The binder covers a patch of a YCII-related domain-containing protein from Actinomarinicola tropica, made up of a helical stretch, a neighbouring strand and nearby loop residues. It is a nanobody of 123 residues, numbered sequentially along the chain rather than by an antibody scheme. All structures and binding effects here are computed, and none is measured.

Target sequence: MYLVTLEITDPTHAGAHAPGHAAWIDRGVEDGVFLLVGSVPGRGGAILARRTSEATLSARVHQDPFVAHGVATPTITEIVPSRIHPELAAAVGR

Starting nanobody: QVQLQESGGGLVQPGGSLRLSCAASGDFSSSTIVGWYRQAPGHQRELVAVKISEDRATYTESVKGRFTISRDNARKMVYLQMNSLKPEDTAVYYCNAKVSRRRGRTIKFKAYWGQGTQVTVSS

The predicted pose of the binder on its target:
């Protein structure tokens, strides 16, 4: 499982790329890879991703118009779950 | 570390073609994300093309159907084929590489840039 952070590093053209960014999010959710997508106020976005390899996720993240156009800078951190709330157990990709 | 060197720029008439090359050295691999950017005088640097995977690339709207990004991993080369060139394409073109850096379970990406190659399209 992975945590993707998207730090806003150059917001100059964020408005122009916001529709494509939203569509990219929707595809990740539809594909069953993005479990949770949200904002971190004052910093950017965060994504909890599953059922993907690190290489596949890296390629997916770079398709984000915010990343491709330099609006956001990504970081990918692997999470190895040690405790999972029962309501999330099936969703985390058991 | 990655070093990038562009070549293949020059003067061309409208409707002409050029092929830009970017030679990479250092930590360049098949997982490296490569792209081309351009900057005209008095403008900000803008994305032209990004090669995301072997089968996928993203292009800015103004160059779709005219420009093609490709790469040769064995030779550590990145290319931009530019067809049907217009005066609006006049700019310095920069090769870009984003290399993954692992620290434990965290991956960050570091961007590297070439020095640029001039493309001039005029009648």
């Amino acid at each position: 499982m992975y945590l993707v952070t998207l730090e806003i590093t150059d917001p100059t053209h964020a408005g122009a790329h916001a529709p494509g960014h939203a569509a990219w999010i929707d595809r990740g959710v539809e594909d069953g890879v993005f479990l949770l997508v949200g904002s971190v106020p004052g910093r950017g976005g965060a994504i909890l991703a599953r059922r993907t390899s690190e290489a596949t996720l890296s390629a997916r993240v770079h398709q984000d118009p915010f990343v491709a156009h330099g609006v956001a800078t990504p970081t990918i951190t692997e999470i190895v779950p040690s405790r999972i709330h029962p309501e999330l157990a099936a969703a985390v990709g058991r | 570390q990655v070093q990038l060197q562009e070549s293949g720029g020059g003067l061309v008439q409208p409707g002409g073609s050029l092929r830009l090359s970017c030679a990479a050295s250092g930590d360049f691999s098949s997982s490296t994300i490569v792209g081309w950017y351009r900057q005209a005088p008095g403008h900000q640097r803008e994305l032209v093309a990004v090669k995301i995977s072997e089968d996928r690339a993203t292009y800015t709207e103004s160059v779709k159907g005219r420009f093609t990004i490709s790469r040769d991993n064995a030779r550590k080369m990145v290319y931009l084929q530019m067809n049907s060139l217009k005066p609006e394409d006049t700019a310095v073109y920069y090769c870009n590489a984003k290399v993954s850096r692992r620290r434990g379970r965290t991956i960050k990406f570091k961007a590297y840039w070439g020095q640029g190659t001039q493309v001039t399209v005029s009648s």

At the start, the binder's CDR3 runs along the target's strand from P74 to E78 and reaches helical residues E54 and H62. CDR1 and CDR2 meet the target's A59, H62 and Q63, while the framework touches its H13, A68 and H69. Every change is made in the binder, and each trial is compared with the parent, the best design so far.

Problem 1. What does F109→W do in CDR3?

Solution. It is predicted to bind better. F109 lies against the target's H62, P74 and I76, where helix meets strand. Tryptophan keeps all three contacts and adds the target's S58, so its larger ring probably covers this surface more fully. W109 is carried forward.

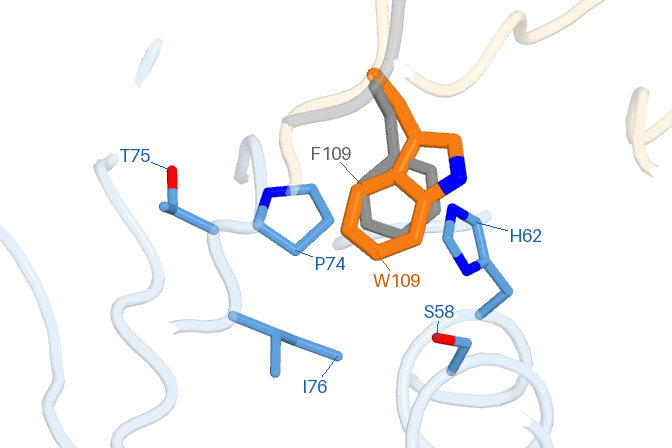
F109→W beside target S58, H62, P74, T75 and I76, with the old side chain gray, the new one orange and target residues blue. Throughout, dashed lines are the polar contacts of just the one model drawn; some don't hold up in repeat predictions, and the text doesn't count them.

Problem 2. How does the complex respond to K108→T in CDR3?

Solution. The change is predicted to be tolerated, with no clear gain. Lysine and threonine both rest against the target's T75, which suggests that this contact needs neither a long side chain nor a positive charge. The parent keeps K108.

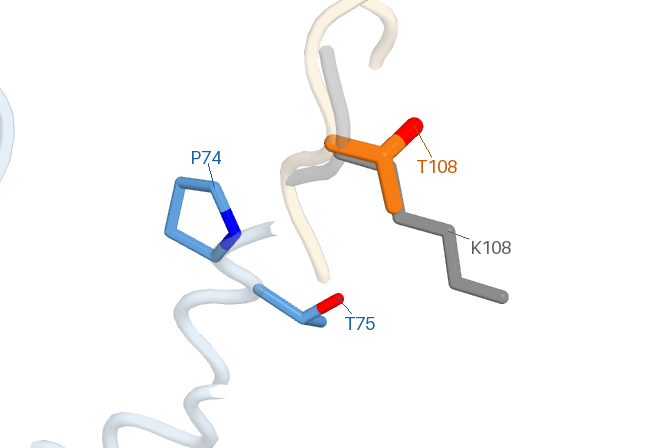
K108→T with target P74 and T75.

Problem 3. What follows from A111→P, further along CDR3?

Solution. Predicted binding stays about the same. Neither residue makes a lasting contact with the target, and the loop appears to accept proline's restricted backbone without profiting from it. The parent is unchanged.

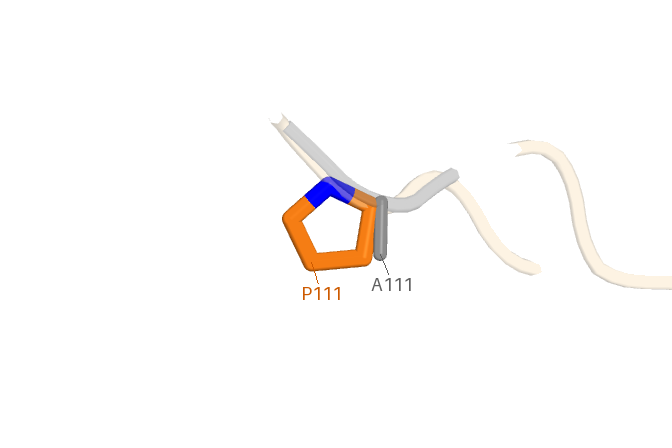
A111→P, with no target residue close enough to be drawn.

Problem 4. What is the effect of R105→E in CDR3?

Solution. It is expected to reduce affinity. R105 holds the target's E78 through both a backbone-to-backbone hydrogen bond and a salt bridge. Glutamate keeps the backbone bond but loses the bridge and puts one negative charge near another, which probably explains the cost. R105 stays.

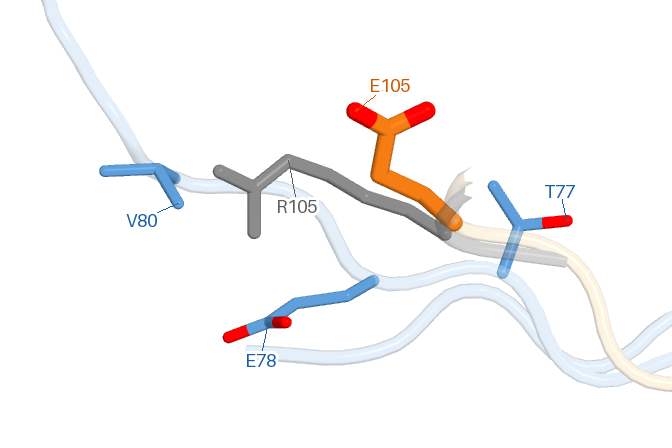
R105→E with target T77, E78 and V80.

Problem 5. How does T58→I in CDR2 fare?

Solution. This change is predicted to stabilize the complex. The binder's T58 only grazes the target's Q63, whereas isoleucine packs against it. Framework residue L47 also gains contact with the target's A68. A larger, nonpolar side chain may fit better here, since even polar glutamine offers a hydrocarbon stem to lean on. I58 joins the parent.

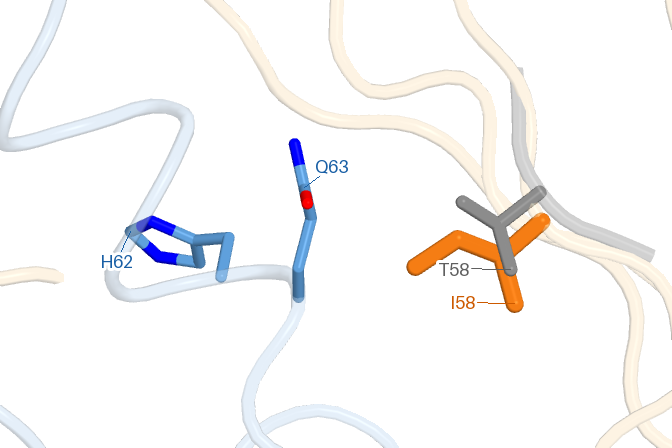
T58→I with target H62 and Q63.

Problem 6. What happens with I33→V in CDR1?

Solution. The variant is predicted to bind worse. Valine still meets the target's H62, as isoleucine does, but it is one carbon smaller, and the binder's I58 loses its packing on the target's Q63. A looser fit against the helix is a plausible cause. The parent keeps I33.

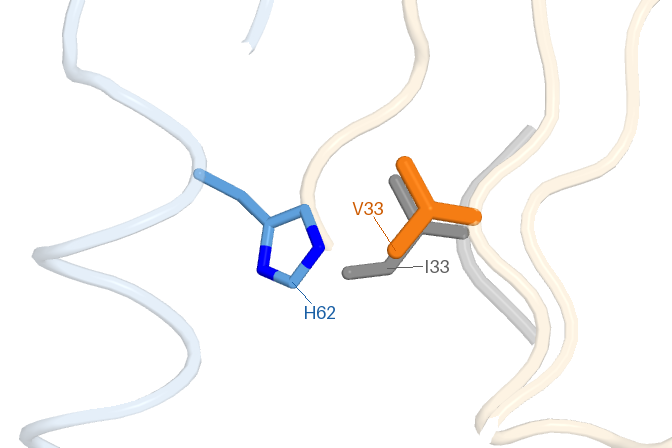
I33→V with target H62.

Problem 7. What does W109→L do in CDR3?

Solution. It is predicted to be severely damaging. Tryptophan spans the target's S58, H62, P74 and I76, while the leucine variant yields no reliable binding pose, so its contacts cannot be described. Leucine is hydrophobic but lacks the broad, flat ring that this site seems to need. W109 remains.

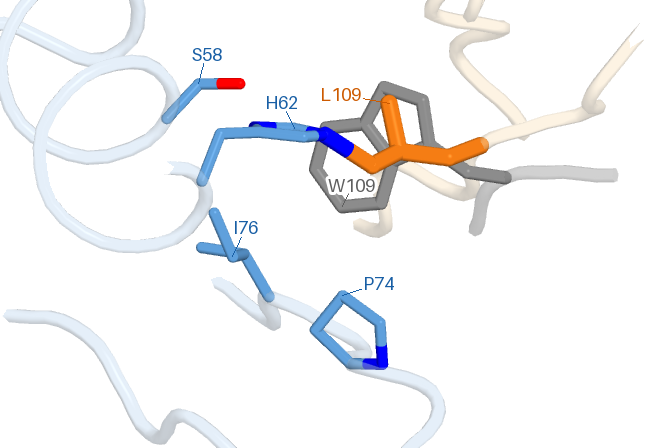
W109→L with target S58, H62, P74 and I76.

Problem 8. How does I33→T in CDR1 compare with the parent?

Solution. A large loss of affinity is expected. Threonine still touches the target's H62, so the contacts alone do not explain the drop. It resembles valine in shape but has a hydroxyl in place of a methyl, and its heavier penalty suggests that this position prefers nonpolar character as well as size. The change is dropped.

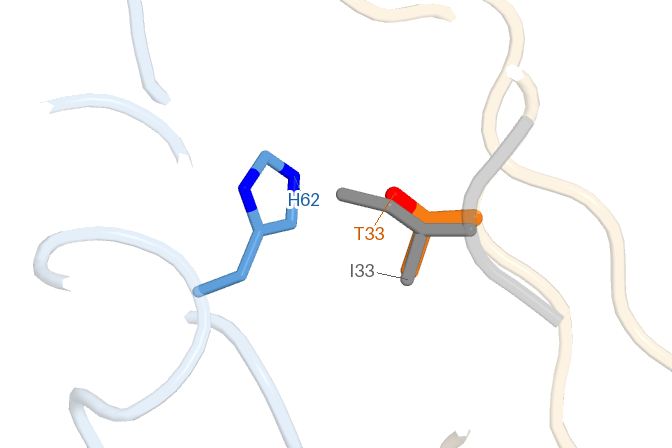
I33→T with target H62.

Problem 9. What comes of R56→A + S100→P, in CDR2 and CDR3 respectively?

Solution. The pair is predicted to be advantageous. In the parent, R56 only brushes the target's Q63, and alanine does the same. Position 100 has no steady contact before or after, and the binder's L47 loses its packing on target A68. These contacts do not account for the gain. Proline may stiffen CDR3, or shedding a long, little-used arginine may help, but neither change is tested alone. Both are carried forward.

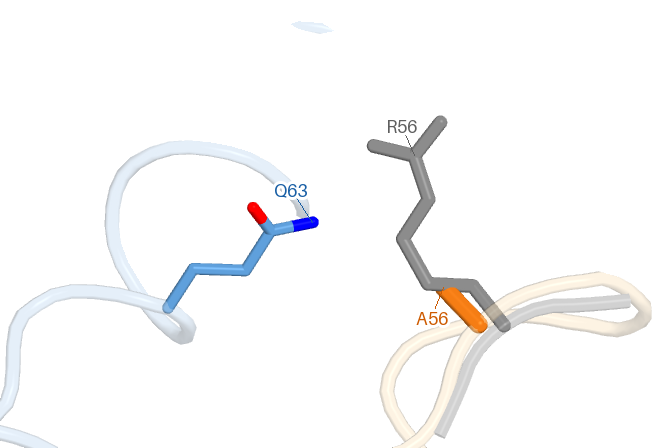
R56→A with target Q63.

Problem 10. What is the result of I33→K + R105→H, in CDR1 and CDR3?

Solution. Together they are predicted to destabilize the complex greatly. Lysine still lies against the target's H62 but brings a charge to a previously nonpolar position. Histidine keeps the backbone bond to target E78 but loses arginine's salt bridge and packing. The binder's L47 regains target A68, evidently without making up the difference. Either change could be costly, and their shares cannot be separated. Neither is kept.

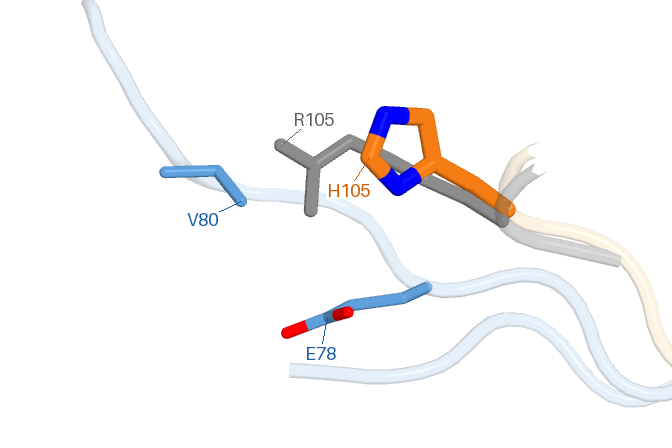
R105→H with target E78 and V80.

Problem 11. What does I33→V do now that the parent carries A56 and P100?

Solution. Once again, predicted binding is worse. Valine retains contact with the target's H62, and this time no contact is lost elsewhere. The shared penalty therefore seems to come from the smaller side chain itself rather than from the disturbance of binder I58 seen in trial 6. I33 stays.

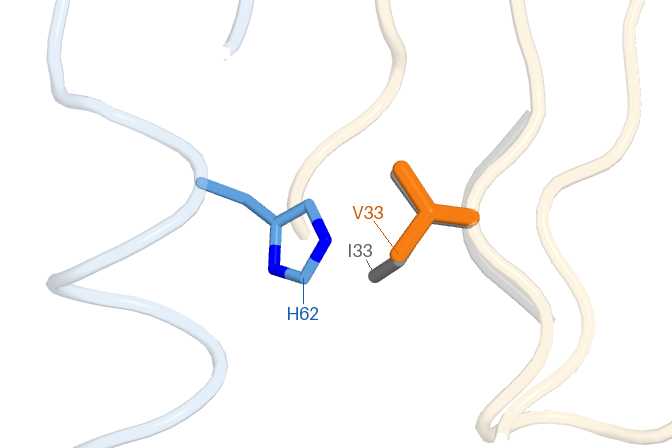
I33→V with target H62.

Problem 12. How does I58→T in CDR2 affect the present parent?

Solution. It is expected to reduce affinity. Isoleucine packs against the target's Q63, while the restored threonine has no steady partner. This mirrors trial 5 and supports a preference for the larger, nonpolar residue. I58 is retained.

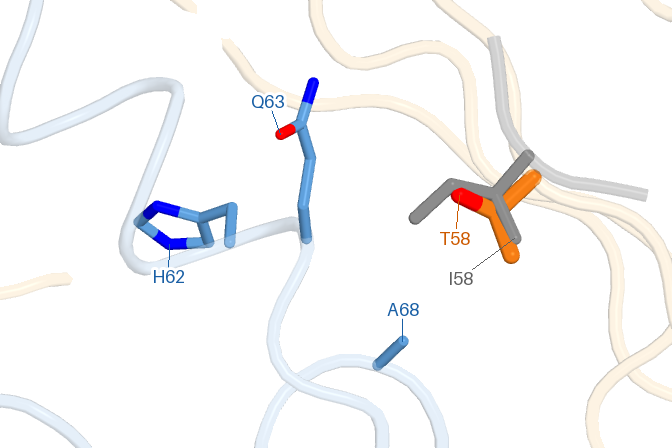
I58→T with target H62, Q63 and A68.

Problem 13. What is the effect of A57→T in CDR2?

Solution. The design is predicted to bind better. Neither alanine nor threonine holds a steady contact with the target. Elsewhere, the binder's L47 gains packing on target A68, while its I58 loses packing on target Q63. The benefit may be indirect, through a shift in how CDR2 and the framework sit, but this exchange of contacts does not settle the cause. T57 enters the parent.

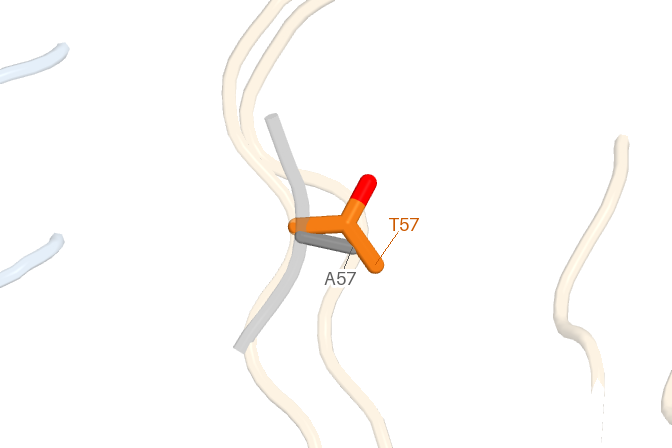
A57→T, with no target residue near enough to be drawn.

Problem 14. How does W109→I in CDR3 fare?

Solution. It is predicted to be highly damaging. The parent's ring contacts the target's S58, H62, P74 and I76, but with isoleucine no pose can be placed with confidence. Both aliphatic replacements behave this way, whereas phenylalanine supports a bound pose, pointing to a need for a large aromatic side chain. W109 stays.

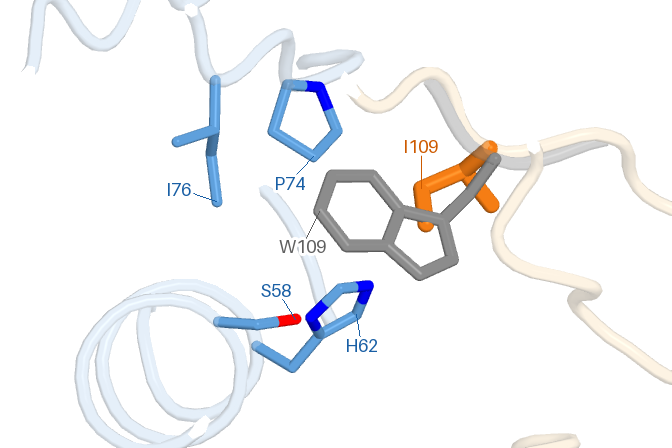
W109→I with target S58, H62, P74 and I76.

Problem 15. What follows from T106→A + I107→S in CDR3?

Solution. This variant is predicted to bind worse, and it adopts a different pose. In the parent, T106 hydrogen-bonds to the target's T77, while I107 packs on target E54 and pairs its backbone with target I76. Afterwards, A106 has no steady contact, and S107 only skims the target's G20, A23 and R27. Losing a hydroxyl and a bulky nonpolar group together may unseat the loop from the strand, though neither change can be singled out. Both are dropped.

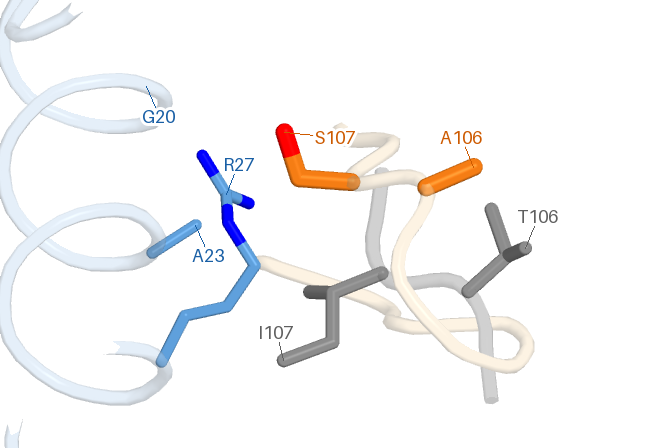
T106→A + I107→S, with the old binder laid onto the new pose and target G20, A23 and R27 drawn.

Problem 16. What does K108→R do in CDR3?

Solution. It is predicted to be tolerated, ranking about level with the parent. Arginine keeps the packing on the target's T75 and adds a hydrogen bond to it, while the binder's I107 shifts its packing from target E54 to target I76. An extra hydrogen bond evidently need not bring a net gain. K108 is kept.

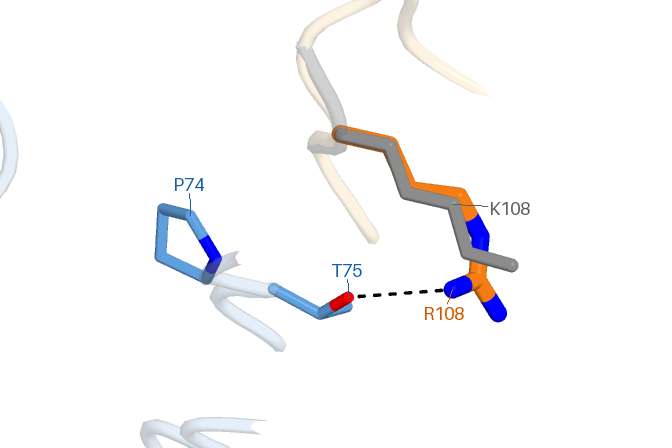
K108→R with target P74 and T75.

The best design overall is the one from trial 13, carrying R56→A + A57→T + T58→I + S100→P + F109→W. It is predicted to bind far better than the starting nanobody, and its interface is modelled with confidence.

Final nanobody: QVQLQESGGGLVQPGGSLRLSCAASGDFSSSTIVGWYRQAPGHQRELVAVKISEDATIYTESVKGRFTISRDNARKMVYLQMNSLKPEDTAVYYCNAKVPRRRGRTIKWKAYWGQGTQVTVSS

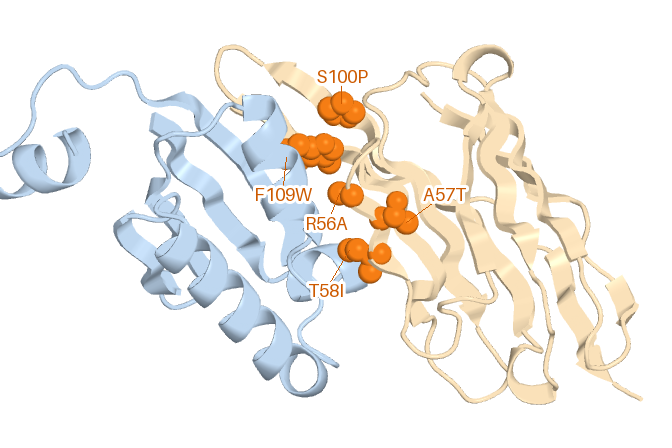
The whole final complex, with the target pale blue, the binder pale orange and side chains that differ from the start shown as orange spheres.

For this target, the predictions favor a large aromatic residue at binder position 109, with tryptophan the best of those tried, covering the target's S58, H62, P74 and I76. They also favor isoleucine at binder position 33 against target H62, and arginine at 105 for its salt bridge to target E78. The binder's T106 and I107 are best kept as a pair along the strand, while position 108 accepts lysine, threonine or arginine.

Isoleucine is preferred to threonine at binder position 58, although its packing on target Q63 does not persist in the final model. T57 and the A56 and P100 pair are favored for reasons the contacts leave unclear. The binder's Y37, Q44, L47, I52 and R102 also form part of the interface, but their preferences are untested. The predictions argue against leucine or isoleucine at 109, smaller or polar residues at 33, a negative charge facing target E78, and trimming 106 and 107 together.